Side-chain substitutions in a minibinder against a Comamonas phage tail assembly chaperone

The target was a phage tail assembly chaperone from Comamonas: MALKLVFSNTVGIRIKGSINDPAGKPQAFDFGLTCKRLTQAEVGDVMREQDRPAIDFLEEVVQGWSDVKGEDGQPVAFSLEGLRTMCSIPGMALLATRAYLAEVGAKEKN

The starting binder was: PSPEERAALEAKERRLLSEMEHAQENYAYLEGQLAETRRKRREGDTPHLQKYDLFLLLMLLGLENAYANFAEDLAETRRRLAQ

Co-folded model of the target and the binder:
């Protein structure tokens, strides 16, 4: 049986980088977001209903995450409240938005 | 190409044309939003307007990149259809 991939509904993106903790020590991050795969028509619909920051766009498209950990190092379950908290980190919402647009605008492989 | 391969390429061509059309429409809309946002910032800048300005810029850059990728894919699809 050939592996059947469902590309029409979701897309996974990786968010990588580092931020300094309160002590000034760099902390690397590498986590995933599971997002709706929107056509350009659908992207247009979402954008025309918004006059707000990038977090509102991400709330519309993000459905889940992986490898997200709290301050105690324990996994954090996905929630929209959690997404808002993550996006309060300077630059995080814009980084995630950039990664999303790069993925949904990528060339089809092979 | 076989009849089946040709049908798939024709479907891909239609999909790419639709994506490119909507990407152009989205780009034009966001350019207008960016111009309006920058007018508002000149009248009285706020952190909200600054964040929105940056969001619009990133969206425009992403649409530019996506459009270029769609156009390249379209050209390749048409080359295969011409074979």
């Amino acid at each position: 049986m050939a592996l059947k991939l469902v590309f029409s509904n979701t897309v996974g993106i990786r968010i990588k980088g580092s931020i300094n903790d309160p002590a000034g020590k760099p902390q690397a991050f590498d986590f995933g977001l599971t997002c709706k795969r929107l056509t350009q028509a659908e992207v247009g619909d979402v954008m025309r209903e918004q006059d707000r920051p990038a977090i509102d766009f991400l709330e519309e498209v993000v459905q889940g995450w992986s490898d997200v950990k709290g301050e105690d190092g324990q996994p954090v379950a996905f929630s929209l409240e959690g997404l808002r908290t993550m996006c309060s980190i300077p630059g995080m919402a814009l980084l995630a938005t950039r990664a999303y647009l790069a993925e949904v605008g990528a060339k089809e492989k092979n | 190409p076989s009849p089946e391969e040709r049908a798939a390429l024709e479907a891909k061509e239609r999909r790419l044309l639709s994506e490119m059309e909507h990407a152009q429409e989205n780009y034009a809309y966001l350019e207008g939003q960016l111009a309006e946002t920058r007018r508002k910032r000149r009248e009285g800048d706020t952190p909200h307007l600054q964040k929105y300005d940056l969001f619009l810029l990133l969206m425009l850059l992403g649409l530019e990149n996506a459009y270029a990728n769609f156009a390249e894919d379209l050209a390749e699809t048409r080359r295969r259809l011409a074979q």

All structures and effects here were computed rather than measured, with each effect judged by comparing predicted interfaces.

Round 1. Asn26Ile, in the binder's first helix, was strongly disfavored against the starting design, which remained the reference. Asn26 had hydrogen bonded to target Gln40, including its backbone, and to target Arg48, while resting against target Met47. The variant could not be placed reliably on the target, probably because an isoleucine side chain can make none of those hydrogen bonds.

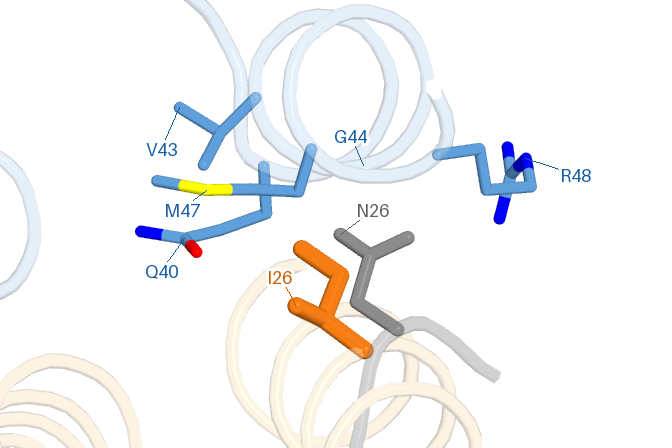
Asn26Ile beside target Gln40, Met47 and Arg48, with the old side chain gray, the new one orange and target residues blue. The close-ups each come from a single predicted structure, whose polar contacts are dashed; the text goes by what most predictions agree on, which may be fewer bonds.

Round 2. With Leu63Phe, in the second helix, the modelled interface improved greatly. Leucine had only grazed target Gln40, whereas phenylalanine lay against target Gln40, Val43 and Met47, suggesting that the ring filled a largely hydrophobic space. Nearby, binder Leu58 gained contact with target Thr97 and Arg98, and binder Phe55 traded target Phe57 and Thr97 for Leu94. This variant became the reference.

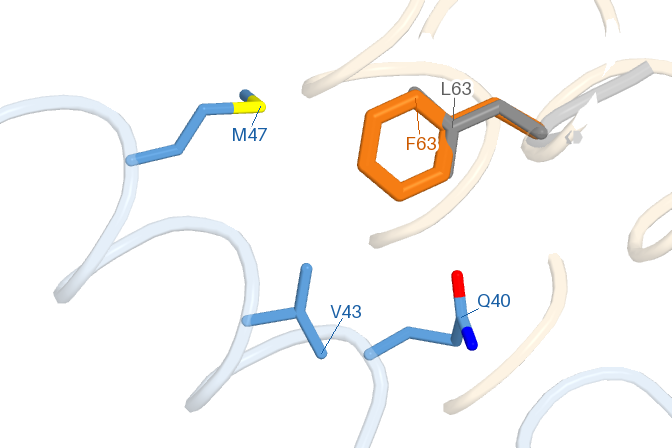
Leu63Phe with target Gln40, Val43 and Met47.

Round 3. Tyr29Phe, in the first helix, left the modelled interface essentially unchanged. Both rings leaned against target Arg48, so the hydroxyl that distinguishes them appeared to contribute little. The reference kept its tyrosine.

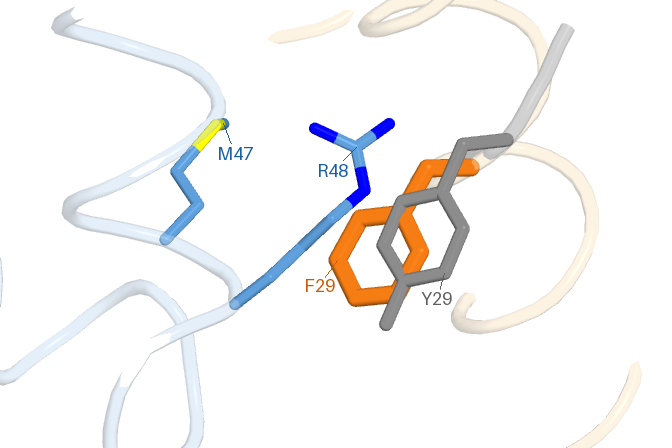
Tyr29Phe beside target Met47 and Arg48.

Round 4. Asn69Leu, in the second helix, made the modelled interface deteriorate sharply and was dropped. Asn69 had hydrogen bonded to the backbone of target Gly105 and contacted target Lys107, while leucine met target Ala106 instead. Binder Ala66 and Glu72 also lost their packing against target Gly105 and Lys107, respectively. Exposed backbone at the end of a target helix probably needed a polar partner, and new contacts from binder Phe55 and Met59 to target Phe57 did not compensate.

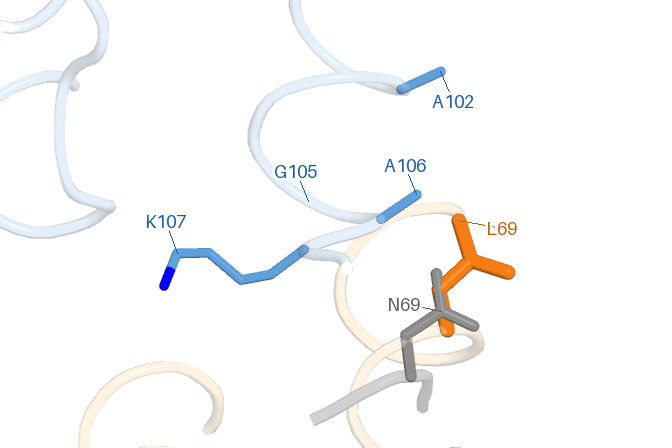
Asn69Leu near target Gly105, Ala106 and Lys107.

Round 5. Tyr29Val, Ala66Tyr and Asn69Glu together were heavily disfavored, and the reference stood. The original residues had contacted target Arg48, Gly105 and Lys107, but the variant had no dependable predicted arrangement. Tyrosine may have been too bulky where binder Ala66 approached target Gly105, and glutamate lacks the hydrogen bond donor of asparagine. No single substitution could be blamed.

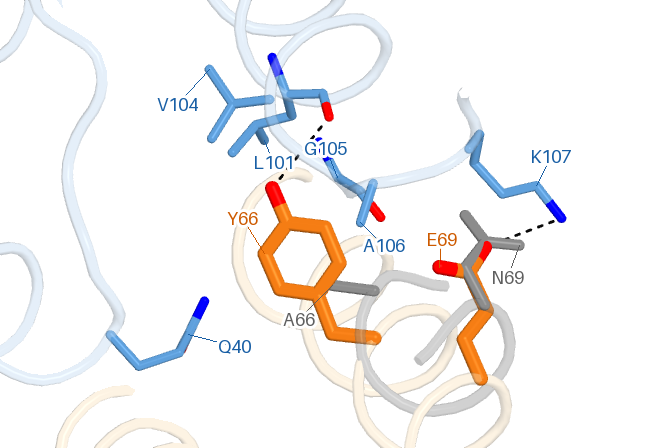
Ala66Tyr and Asn69Glu with target Val104, Gly105, Ala106 and Lys107.

Round 6. Combining Glu25Asp, Asn26Asp and Phe63Tyr caused a large deterioration, so none was kept. Binder Glu25 had only brushed target Arg48, but Asn26 had hydrogen bonded to both that arginine and the backbone of target Gln40, and binder Phe63 had covered target Val43 and Met47. The variant's placement was uncertain. Losing the amide donor or burying a new hydroxyl could each have been costly, though their effects were not separated.

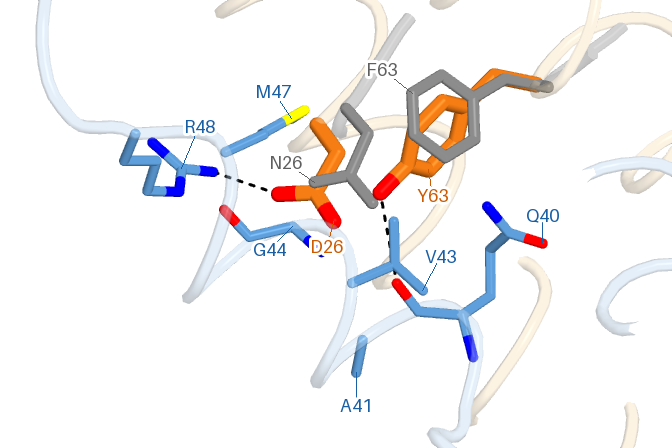
Phe63Tyr and Asn26Asp among target Gln40, Val43, Met47 and Arg48.

Round 7. Glu72Lys, late in the second helix, was disfavored by the calculation and set aside. Glutamate had lain alongside target Lys107 and formed a salt bridge with it, whereas lysine hardly reached it, as expected of two positive charges. Binder Asp73 also ended up near the like-charged target Glu108, and binder Leu58 lost contact with target Thr97 and Arg98.

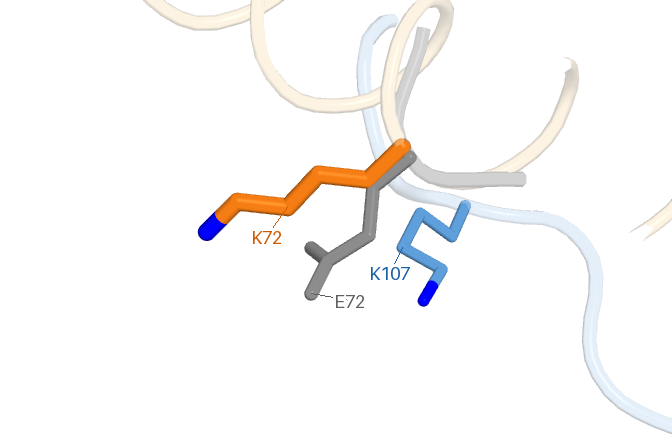
Glu72Lys and target Lys107.

Round 8. The modelled interface deteriorated with Phe63Val, so phenylalanine stayed. The ring's contacts with target Gln40, Val43 and Met47 shrank to a glancing touch on Gln40, although binder Asn26 regained a hydrogen bond to that glutamine. Like the original leucine, valine seemed unable to span this patch.

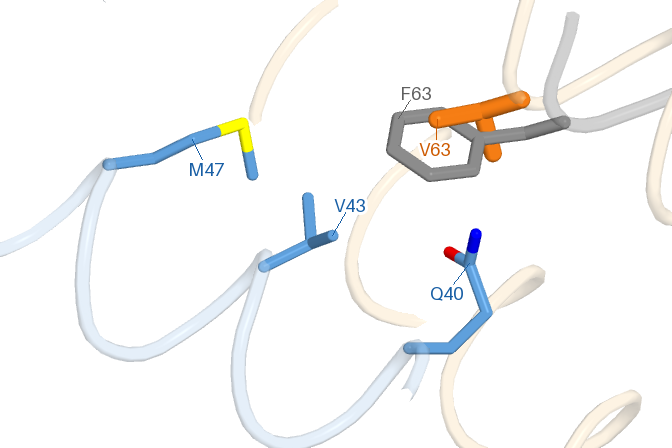
Phe63Val beside target Gln40, Val43 and Met47.

Round 9. The calculation disfavored Asp73Asn, in the second helix, and the reference was retained. Aspartate had rested against target Lys107 and hydrogen bonded to the backbone of target Glu108. Asparagine touched Glu108 without that bond, and binder Ala66 lost contact with target Gly105. Since the two side chains are similar in size, the carboxylate probably mattered, as a strong hydrogen bond acceptor beside a positive lysine.

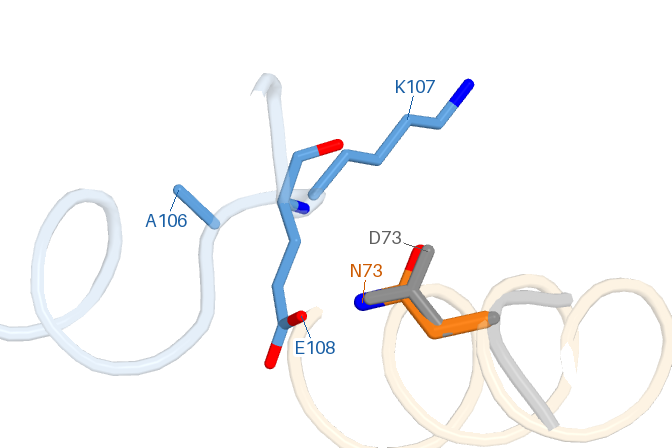
Asp73Asn with target Ala106, Lys107 and Glu108.

Round 10. Asp73His was strongly disfavored and was not carried forward. Histidine hydrogen bonded to the backbone of target Ala106, giving up aspartate's contacts with target Lys107 and Glu108. Binder Glu72 lost both its packing and its salt bridge with that lysine, and binder Leu58 lost target Thr97. The larger ring may have shifted the target's terminal loop, disturbing its neighbor's interactions as well as its own.

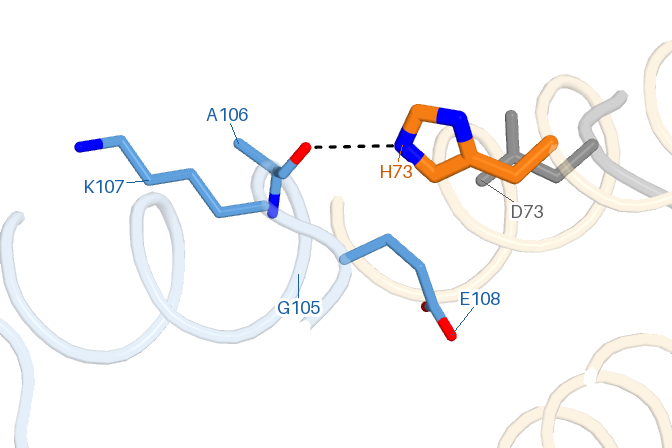
Asp73His near target Gly105, Ala106, Lys107 and Glu108.

Round 11. Phe70Val, in the second helix, made the modelled interface deteriorate greatly, and the reference held. Phenylalanine had bridged target Gln40 and Gly105, while valine only skimmed the glycine. Binder Asn69 shifted its packing from target Lys107 to Gly105, and binder Ala66 and Leu58 lost target Gly105 and Thr97, respectively. A large ring was probably needed to reach two separate segments of the target at once.

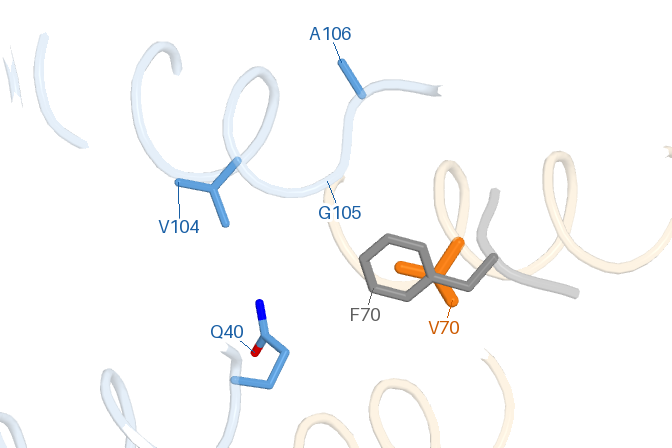
Phe70Val with target Gln40, Val104, Gly105 and Ala106.

Round 12. Glu19Lys, in the first helix, was heavily disfavored and discarded. Glutamate had nestled against target Thr39 and Gln40 and hydrogen bonded to the latter's backbone, but with lysine no trustworthy complex emerged. Target Gln40 sat at the start of a helix, where free backbone NH groups tend to welcome a carboxylate, so a positive hydrogen bond donor was probably a poor match.

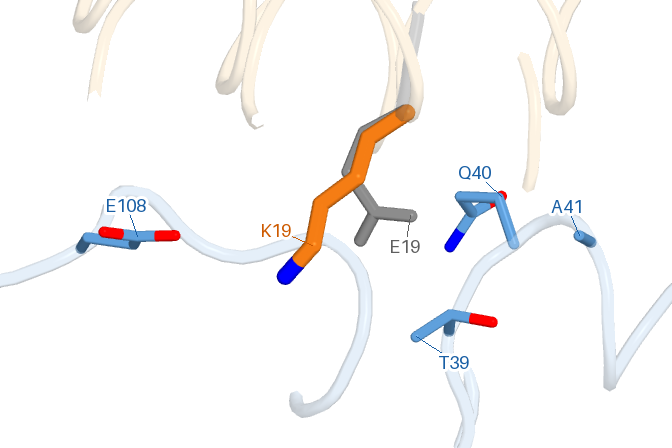
Glu19Lys, laid onto the earlier design's pose, beside target Thr39, Gln40 and Ala41.

Round 13. A large deterioration followed His22Val, in the first helix, so histidine was kept. Both side chains contacted target Gln40 and Ala41, so the position's own contacts did not explain the result. Around it, however, binder Glu19, Ala23 and Asn26 lost their packing against target Thr39, Gln40 and Met47, respectively. Valine, which is beta-branched and less comfortable in helices, may have altered how this stretch sat on the target.

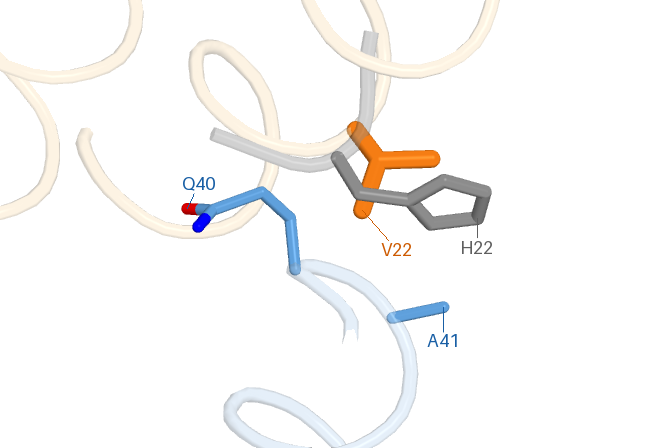
His22Val with target Gln40 and Ala41.

Round 14. Arg15Met, Asn69Glu and Asp73Glu were strongly disfavored as a set, leaving the reference unchanged. Binder Arg15 had formed a salt bridge with target Glu108, while binder Asn69 and Asp73 had bonded to the backbone of target Gly105 and Glu108. The prediction did not settle on a reliable placement. Altering several polar links to the target's tail at once was a plausible cause, but each one's share was unknown.

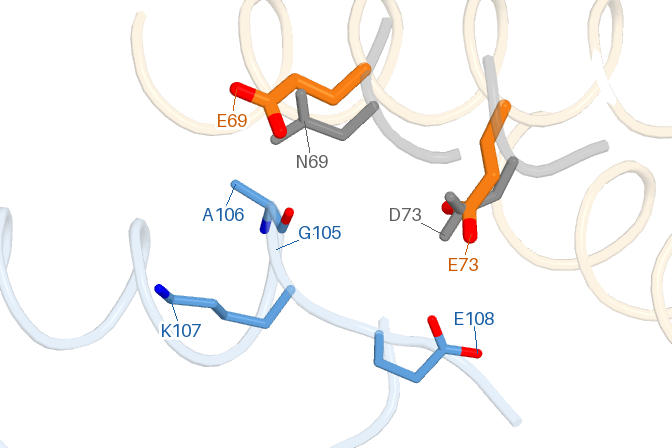
Asn69Glu and Asp73Glu alongside target Gly105, Ala106, Lys107 and Glu108.

Round 15. Leu58Val, in the second helix, was favored by the calculation and joined Phe63 in the reference. Leucine had contacted target Thr97 and Arg98, whereas valine met target Leu94 and Arg98. Binder Phe55 picked up target Thr97, and binder Tyr52 reached target Pro53. The shorter side chain may have let its neighbors settle against the target while still offering a hydrophobic surface.

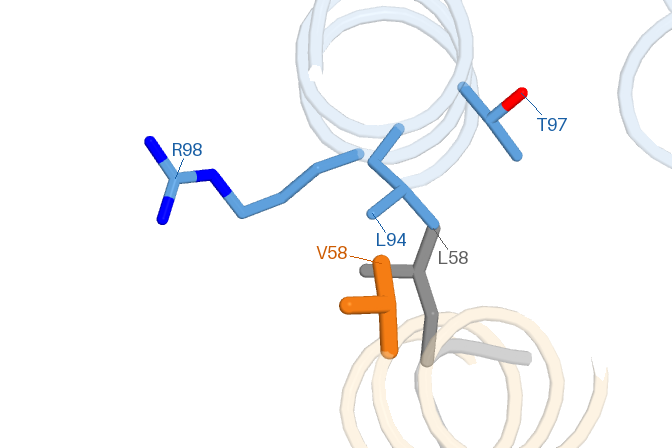
Leu58Val beside target Leu94, Thr97 and Arg98.

Round 16. With Asn26Tyr, Phe55Val and Ala66Tyr, the modelled interface deteriorated severely, and the set was dropped. Binder Phe55 had lain among target Pro53, Ala54, Leu94 and Thr97, and no credible arrangement was predicted for the variant. Shrinking that ring, losing binder Asn26's hydrogen bonds and crowding target Gly105 were all possible causes that this round could not distinguish.

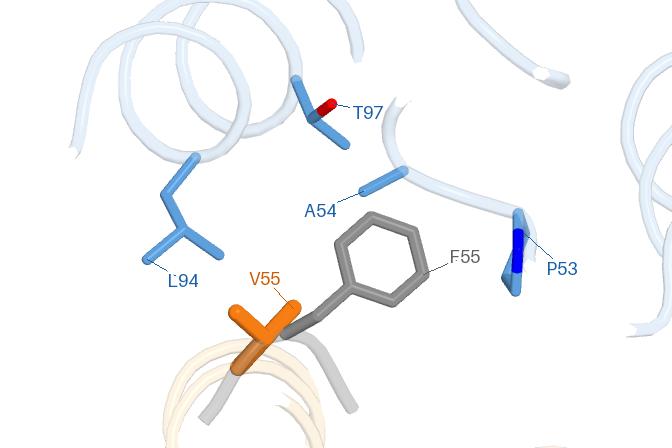
Phe55Val, laid onto the earlier design's pose, with target Pro53, Ala54, Leu94 and Thr97.

Round 17. Leu30Ala, Lys51Asp and Leu54Ala together improved the modelled interface, and all entered the reference. In the first helix, binder Ala30 kept only a trace of leucine's contact with target Met47. In the second, binder Ala54 still met target Leu94, and binder position 51 had no persistent partner before or after. Binder His48, Phe55 and Val58 gained target Asp51, Phe57 and Thr97, respectively, while binder Tyr52, Phe55 and Phe63 lost target Pro53, Leu94 and Gln40. Smaller side chains may have allowed the helices to reseat, but no one substitution could be credited.

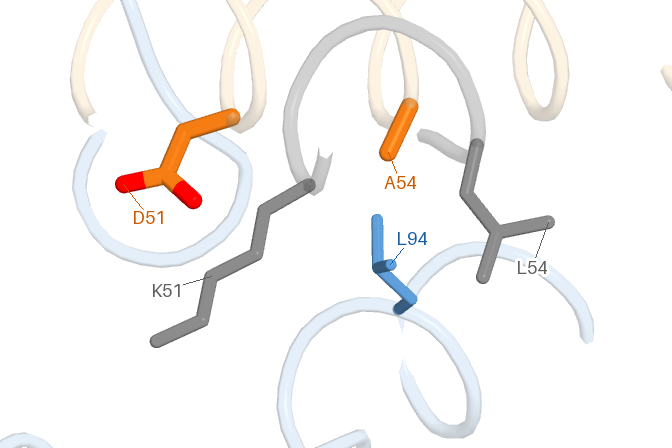
Leu54Ala and Lys51Asp with target Leu94.

Round 18. The calculation strongly disfavored the combination of Phe63Trp, Asn69Leu and Asp73Gly, which was not adopted. The original residues had covered target Val43 and Met47 and bonded to the backbone of target Gly105 and Glu108, but the variant's position was too uncertain to assign contacts. Asn69Leu had already been very costly alone. Tryptophan's bulk and glycine's flexibility and missing carboxylate may have added to that.

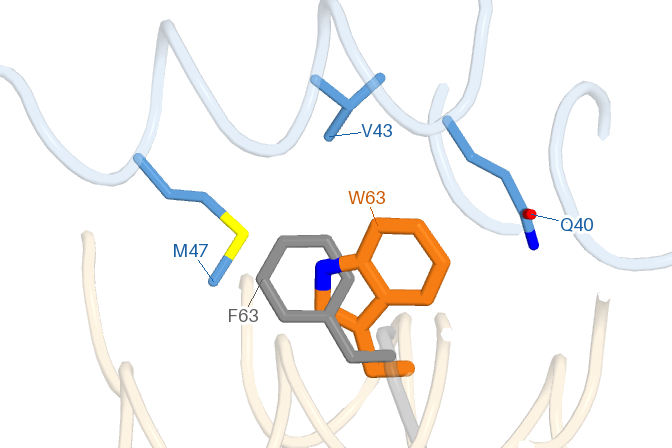
Phe63Trp beside target Gln40, Val43 and Met47.

The best design overall came from round 17: PSPEERAALEAKERRLLSEMEHAQENYAYAEGQLAETRRKRREGDTPHLQDYDAFLLVMLLGFENAYANFAEDLAETRRRLAQ

It carried Leu30Ala, Lys51Asp, Leu54Ala, Leu58Val and Leu63Phe. Its interface was predicted with confidence and was strongly favored over that of the starting design.

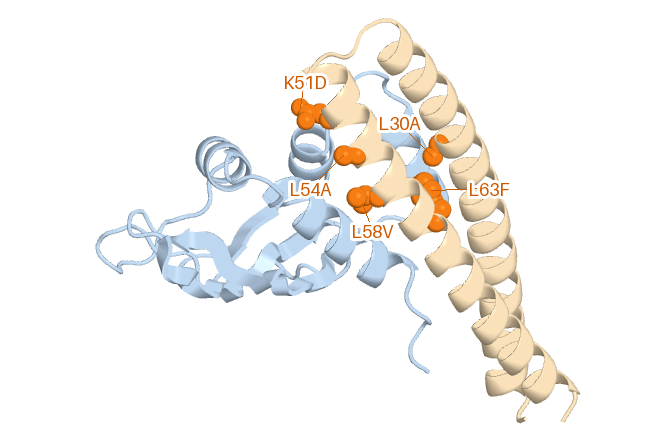
The whole final complex, with the target pale blue, the binder pale orange and the side chains that differ from the start as orange spheres.

Taken together, the predictions favored a hydrophobic center held between specific polar contacts. In the center, they preferred phenylalanine at binder position 63, over target Val43 and Met47, and at position 70, between target Gln40 and Gly105. Binder Phe55 and Met59 extended that surface, though neither was varied alone. More bulk was not always helpful: valine was preferred to leucine at binder position 58, and alanines at 30 and 54 were favored in combination with Asp51.

Along the target helix running from Gln40 to Arg48, the predictions favored an acid at binder position 19, histidine at 22 and asparagine at 26, while either tyrosine or phenylalanine served at 29. At the target's tail, they favored binder Asn69 and Asp73 as backbone hydrogen bond partners, with binder Glu72 opposite target Lys107. The things to avoid in the binder were positive charges at 19 and 72, aliphatic replacements at 22, 26 and 69, smaller side chains at 63 and 70, and loss of the aspartate at 73. Keeping position 66 small also looked prudent, although tyrosine was only tried there alongside other substitutions.